# Reshaping a minibinder for an LAgB-like protein

The target is an LAgB-like protein: MKIKSIIPPTIFISAVLALNGIATAIDHPELYNKIEPKVVSNIQIDVKGISNEMIDDIAIRSGVDPNIVKAIIKEESGGNPSAIGDNGESIGLMQIQPKHHKKKMEELGIVSLFDPQENVILGCSILSDLYDKYGNYEDALSVYNSGNTEDGKAYAERILNK

The starting binder: GDDDDDDDLTEEEKAIAAILKAMLDILQEIIDGLNREINRLRAEDDALKAAGDSDDNKKERKKIQGRIKVYAIIKKALKILFRAIRAMLN

Co-folded model of the target and the binder:
Amino acid sequence: MKIKSIIPPTIFISAVLALNGIATAIDHPELYNKIEPKVVSNIQIDVKGISNEMIDDIAIRSGVDPNIVKAIIKEESGGNPSAIGDNGESIGLMQIQPKHHKKKMEELGIVSLFDPQENVILGCSILSDLYDKYGNYEDALSVYNSGNTEDGKAYAERILNK
Amino acid sequence: GDDDDDDDLTEEEKAIAAILKAMLDILQEIIDGLNREINRLRAEDDALKAAGDSDDNKKERKKIQGRIKVYAIIKKALKILFRAIRAMLN
Repeated sequence: MKIKSIIPPTIFISAVLALNGIATAIDHPELYNKIEPKVVSNIQIDVKGISNEMIDDIAIRSGVDPNIVKAIIKEESGGNPSAIGDNGESIGLMQIQPKHHKKKMEELGIVSLFDPQENVILGCSILSDLYDKYGNYEDALSVYNSGNTEDGKAYAERILNK
Repeated sequence: GDDDDDDDLTEEEKAIAAILKAMLDILQEIIDGLNREINRLRAEDDALKAAGDSDDNKKERKKIQGRIKVYAIIKKALKILFRAIRAMLN
């Protein structure tokens, strides 16, 4: 019977490690192997299901500004990890459409965008790629919102002025 | 899958892939539902914490936290299965 080897010790270890932020490394080790010194964020948002400190850690590990990530969460979902938008297509804290990111979800081991931590991991990875491609947040945020650098300019201004 | 390396699949292999894709769709719905229920229960637990430390609130919070733990165990097992099936279709 595999129940004891799968459930009791692994789950207790995961619960303890989650209090220290290590559980994300077990589920998503490719992200945590890049972890560097902590960055203090000065924005705090009302978000459910994930701490502001965990959002900061994920953003820093992904190479994106934690304050921008929190502004996106506030704008997109108001901090609600069960938010659904765009006629059911946009999911969770960062309002991600899974159909556009199937390959990245597979590469990162992400299954459900209603999981607050998985949502922020994917959203930060998307934003990181956009920042790498465009070299600035104004263009990256416009593309994040609208798919091109022109139609999301108002969105980008709202995020950057939060 | 649907990529170029699948163009020589037998009819049996195509049928198996279709079944696995249907299993992923079902697992996706179940895992999404578990996450949404966990999110709801966490919000309820937060509301009870904010409402105070009555004996009734403490009992209700323990029930909610226990349900979250059970759902998280089930979710983790289903995510393992989901990832395994998704890898088979690559």

Every structure and binding outcome here comes from computer prediction rather than measurement.

## The binder's two helices

Q: Step 1 introduces D32→M/N35→T/R83→W/R86→Y into the starting binder, our first reference. What happens to binding?

A: Predicted binding falls sharply. In the reference, binder D32 and N35 hydrogen-bond to target S112, binder R83 forms a salt bridge with target E118, and binder R86 hydrogen-bonds to the target's I110 backbone. The variant finds no reliable placement. Losing so much polar chemistry may be responsible, but no substitution can be singled out.

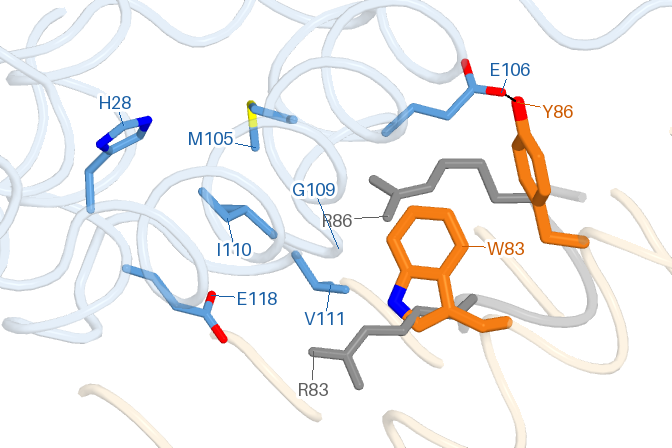
R83→W/R86→Y near target E106, V111 and E118, with old side chains gray, new ones orange and target residues blue. These views use one predicted model apiece and draw its polar contacts as dashes; the text counts only contacts that most of the models share.

Q: Step 2: does K76→Y improve, impair or maintain binding?

A: It likely impairs it severely. Binder K76, on helix 2, has no lasting contact with the target, yet tyrosine here leaves the docking uncertain. The contacts don't explain why.

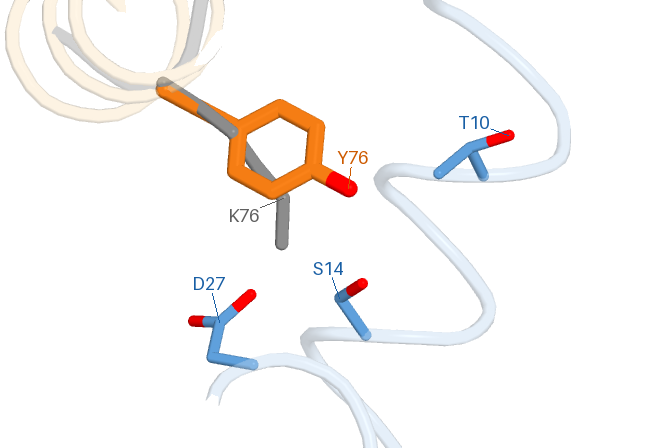
K76→Y with target T10, S14 and D27.

Q: Tighter or looser after R86→W in step 3?

A: Much looser, by prediction. Binder R86, late in helix 2, lies against target E106 and hydrogen-bonds to the I110 backbone. Tryptophan trades that flexible, charged side chain for a rigid ring, and in this setting no dependable pose emerges.

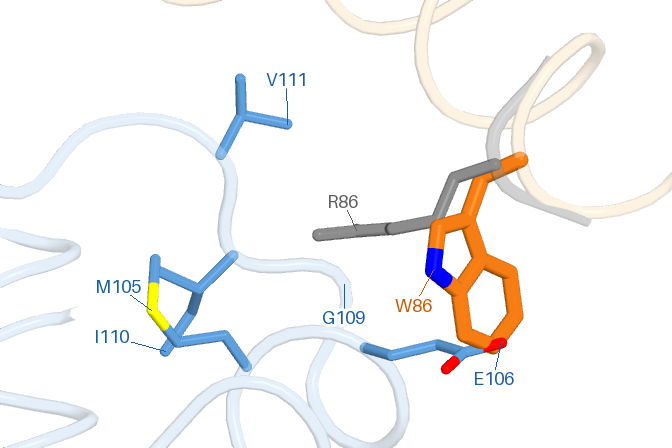
R86→W beside target E106, I110 and V111.

Q: Suppose step 4 makes D32→A. How does binding respond?

A: Modelled binding drops steeply. Binder D32, on helix 1, hydrogen-bonds to target S112 and rests against F114. Alanine cannot make that bond and has little reach. This substitution alone unsettles the complex, suggesting that the aspartate is an anchor.

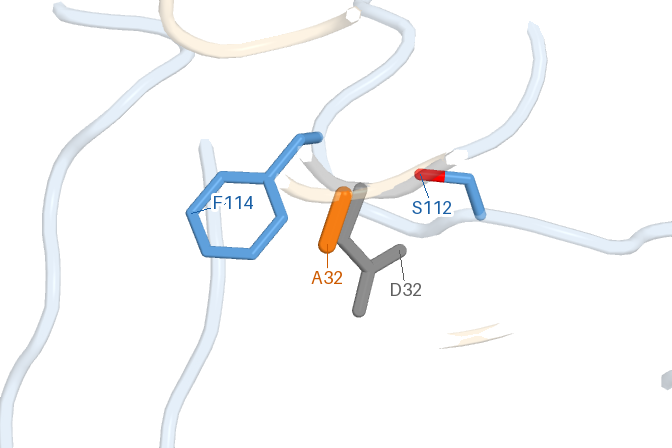
D32→A next to target S112 and F114.

Q: Is binding helped, harmed or unchanged by step 5, D32→S/N39→L/R86→M/N90→K?

A: It is predicted to suffer badly, with no convincing pose. All these binder positions supply hydrogen bonds in the reference: D32 to target S112, N39 to S82 and the F114 backbone, R86 to the I110 backbone, and terminal N90 to E106. Leucine and methionine cannot replace such bonds, though the blame can't be apportioned.

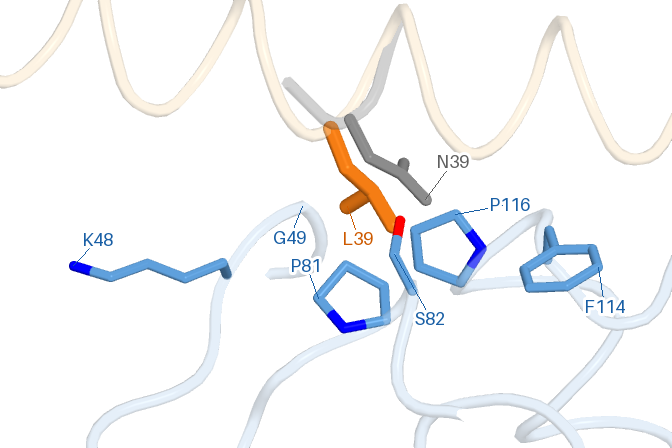
N39→L among target P81, S82, F114 and P116.

Q: Does F82→Y/R83→H, step 6, tighten or loosen the grip?

A: The predicted grip is far looser, and the binder's position becomes unclear. Binder F82 and R83 both touch target V111, and R83 also bonds to the G109 backbone and E118. Histidine is shorter and mostly uncharged, so it may miss those partners, but tyrosine's added hydroxyl could also matter.

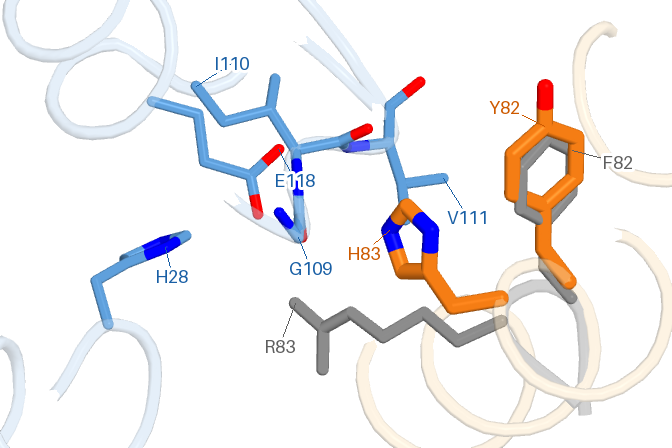
F82→Y/R83→H near target G109, V111 and E118.

## Helix 2 and its surroundings

Q: Step 7 brings in K69→V. What becomes of binding?

A: Predicted binding increases, and this variant becomes the reference. Neither lysine nor valine at this helix 2 position keeps contact with the target. The pose shifts, so the effect may be indirect, but the contacts offer no explanation.

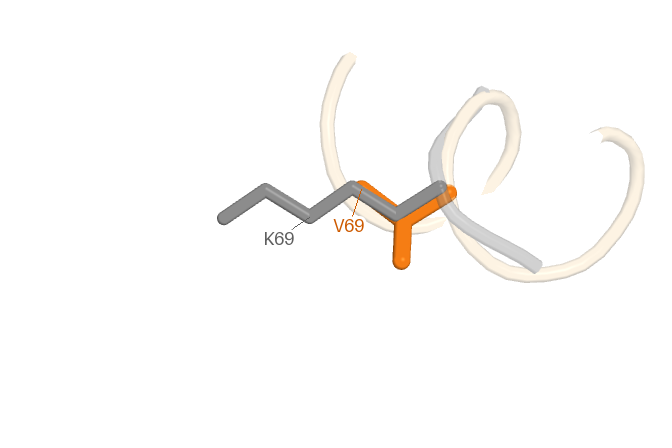
K69→V, with no target residue close enough to draw.

Q: Would you expect N39→I/I80→Q/R86→V/N90→H to improve, impair or maintain binding in step 8?

A: It likely impairs it greatly, leaving no trustworthy pose. Binder I80 only grazes target N20, whereas binder N39, R86 and N90 all hydrogen-bond to the target. Isoleucine at 39 and valine at 86 have no polar groups to offer, a plausible but unproven cause.

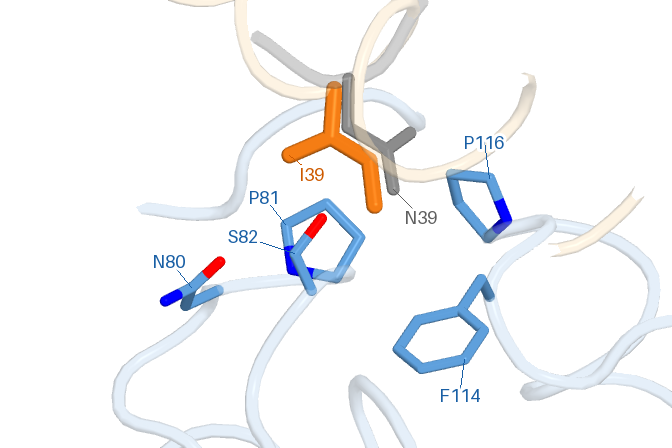
N39→I near target P81, S82 and F114.

Q: Tighter or looser with L20→A/R86→W, step 9?

A: Far looser in the prediction, with the docking unresolved. Binder L20, on helix 1, has no persistent target contact, while binder R86 again gives up its bond to the target's I110 backbone. Shrinking the leucine does not make tryptophan work here.

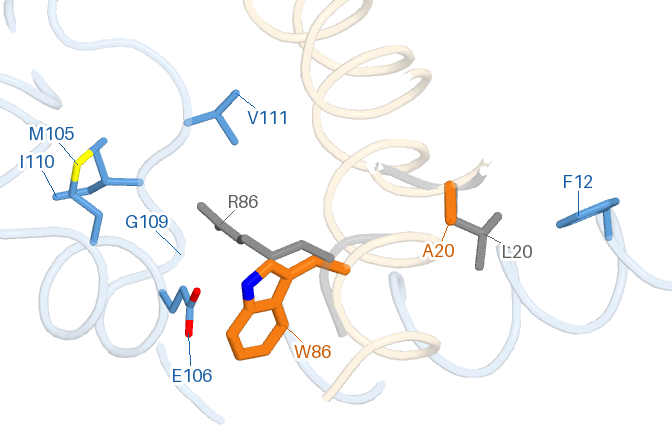
L20→A/R86→W with target F12, E106 and I110.

Q: Step 10 applies R86→W alone to the reference carrying V69. What happens?

A: Computed binding decreases sharply. As in step 3, replacing the arginine that meets target E106 and I110 yields no settled pose. The gain from binder V69 is not enough to offset it.

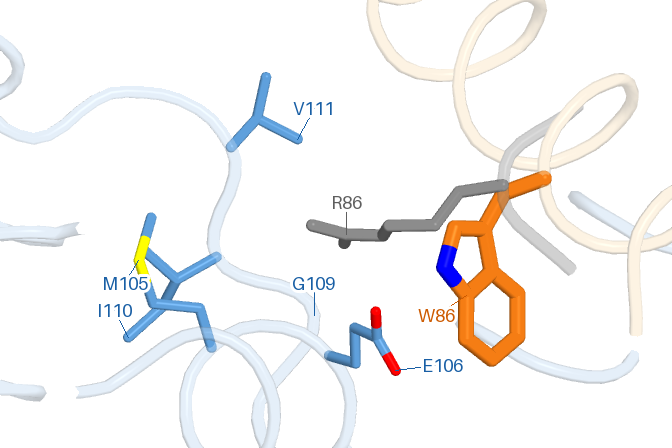
R86→W against target M105, E106 and I110.

Q: Does step 11, N35→I/N39→S/K79→R/F82→Y, leave binding better, worse or the same?

A: Likely much worse, and without a credible pose. Binder K79 forms salt bridges with target D115 and E118 and, like binder F82, touches V111. Arginine keeps the charge but changes its geometry. Meanwhile, isoleucine at 35 cannot bond to target S112, and serine at 39 may be too short for asparagine's partners. Their separate effects are unknown.

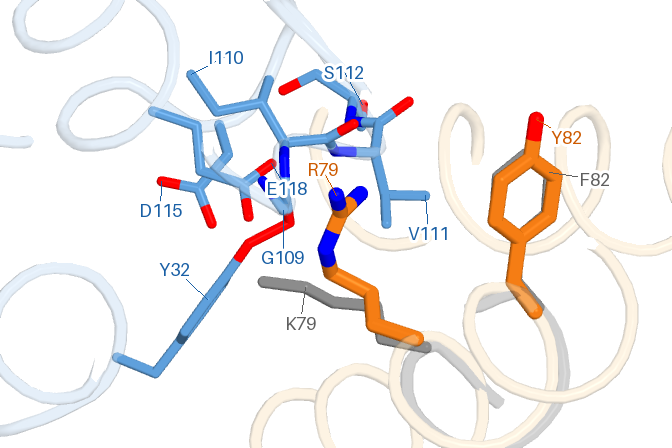
K79→R/F82→Y near target V111, D115 and E118.

## Around the target's F114 and V111

Q: Tighter or looser after step 12, N39→H?

A: Predicted binding is much looser. The pose shifts, and binder H39 still touches target P81 but lacks asparagine's hydrogen bonds to S82 and the F114 backbone. Histidine is polar too, so the site appears to depend on the amide's particular size and geometry.

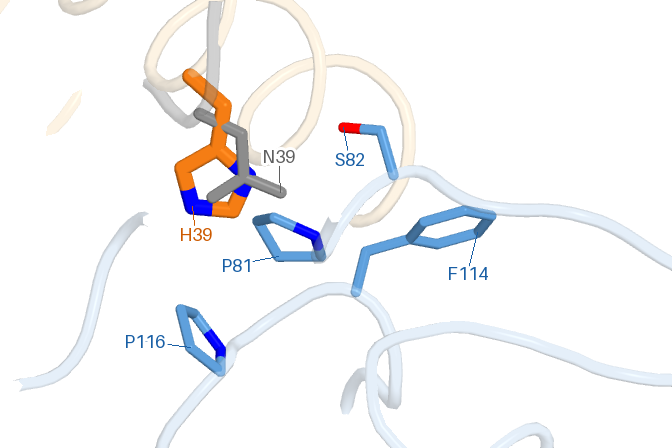
N39→H beside target P81, S82 and F114.

Q: Now L9→T/R36→I, in step 13. Which way does binding move?

A: Up, the model predicts, and both substitutions enter the reference. Binder position 9 has no regular target contact before or after. Binder I36 leans on target F114 as arginine did, and a hydrocarbon side chain plausibly suits that aromatic ring. The pose also shifts: binder R83 gains a salt bridge with target D27, while binder K79 loses its bridge to D115. Neither substitution can claim the gain alone.

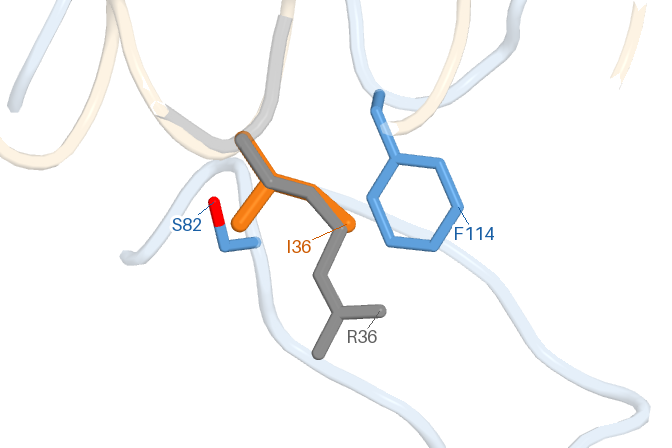
R36→I with target S82 and F114.

Q: For step 14, does N35→F/K75→A/F82→V/R86→W improve, impair or maintain binding?

A: It likely improves it, and the whole set joins the reference. Binder F35 gives up the hydrogen bond to target S112 but keeps contact with F114 and D115. Binder A75 loses lysine's salt bridge to target D115, while binder K79 regains its own and lies closer against E118. Binder R83 releases target D27 and settles against G109.

Binder V82 still touches target V111, and binder W86, without arginine's hydrogen bond, spreads across target E106, G109, I110 and V111. Tryptophan fared poorly here before, so its value seems to depend on context. The smaller residue at 82, a helical turn away, may make room for it, though no variant isolates that pairing.

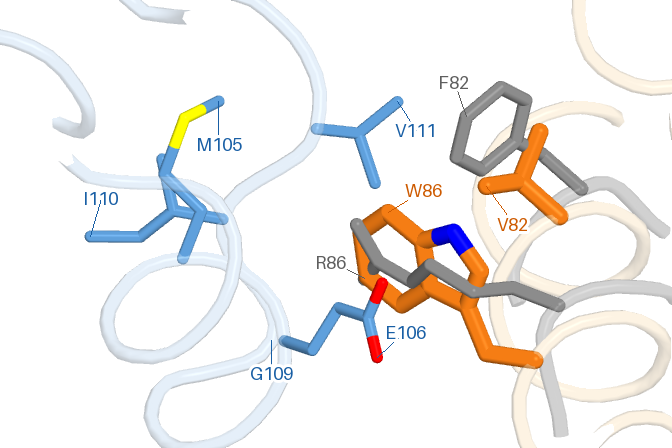
F82→V/R86→W near target E106, G109, I110 and V111.

Q: Is the complex tighter or looser with N39→D/R42→A/V82→F/R83→Y in step 15?

A: It is expected to be far looser, with no clear placement. Binder R42 only brushes target G49 and P116. Aspartate at 39 lacks asparagine's hydrogen-bond donor, tyrosine at 83 cannot form the salt bridge to target E118, and phenylalanine at 82 might crowd binder W86. Any of these could contribute.

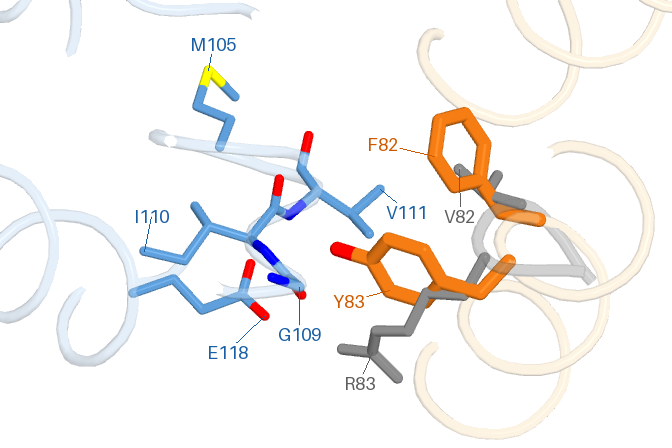
V82→F/R83→Y beside target G109, V111 and E118.

Q: What does N39→F do to binding in step 16?

A: Predicted binding decreases greatly. Binder F39 meets target G49, P81 and P116 but cannot hydrogen-bond to S82 or the F114 backbone. In the shifted pose, binder F35 picks up contact with target S112, while binder I31 leaves V111 and binder K79 fits less closely against E118. Added nonpolar contact seems a poor trade for asparagine's bonds.

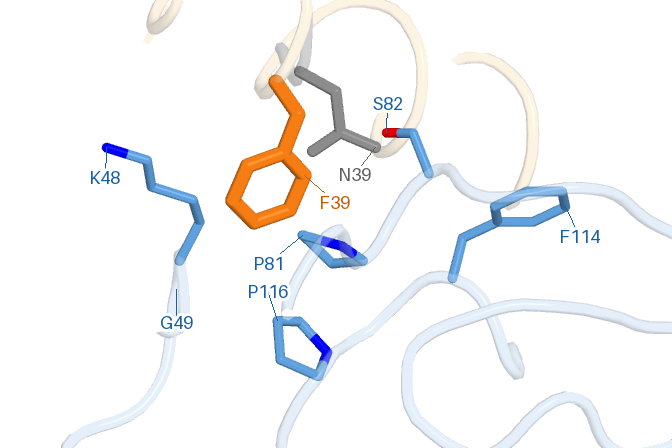
N39→F among target G49, P81, S82 and P116.

## The interface as a whole

The best design comes from step 14 and carries L9→T/N35→F/R36→I/K69→V/K75→A/F82→V/R86→W. It is predicted to bind far better than the starting binder, with a confidently modelled interface.

Its sequence: GDDDDDDDTTEEEKAIAAILKAMLDILQEIIDGLFIEINRLRAEDDALKAAGDSDDNKKERKKIQGRIVVYAIIAKALKILVRAIWAMLN

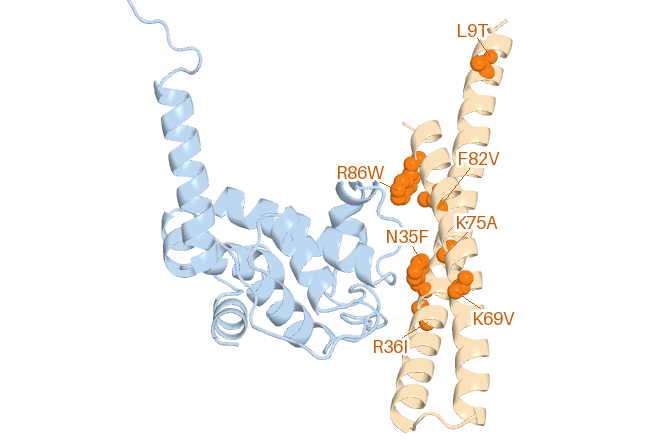
The final complex, with the target pale blue, the binder pale orange and side chains that differ from the start as orange spheres.

The predictions favor a binder that covers the target's exposed V111 and F114 with nonpolar side chains and surrounds them with well-placed polar ones. Binder I31, V82 and W86 meet V111, while F35 and I36 meet F114. The substitutions among these succeeded only in groups, and tryptophan at 86 is favored only in the company it has in step 14.

The best-supported polar anchors are binder D32, bonded to target S112, and binder N39, bonded to target S82 and the F114 backbone. Binder Q28 adds a hydrogen bond to the target's V111 backbone. Long, positive side chains at binder 79 and 83 complement the target's acidic D115 and E118, although neither position was tested alone.

The predictions argue against trimming D32 to alanine, replacing N39, putting tyrosine at 76, or adding W86 by itself. They also favor watching positions without direct contacts, since valine at 69 helps from outside the interface.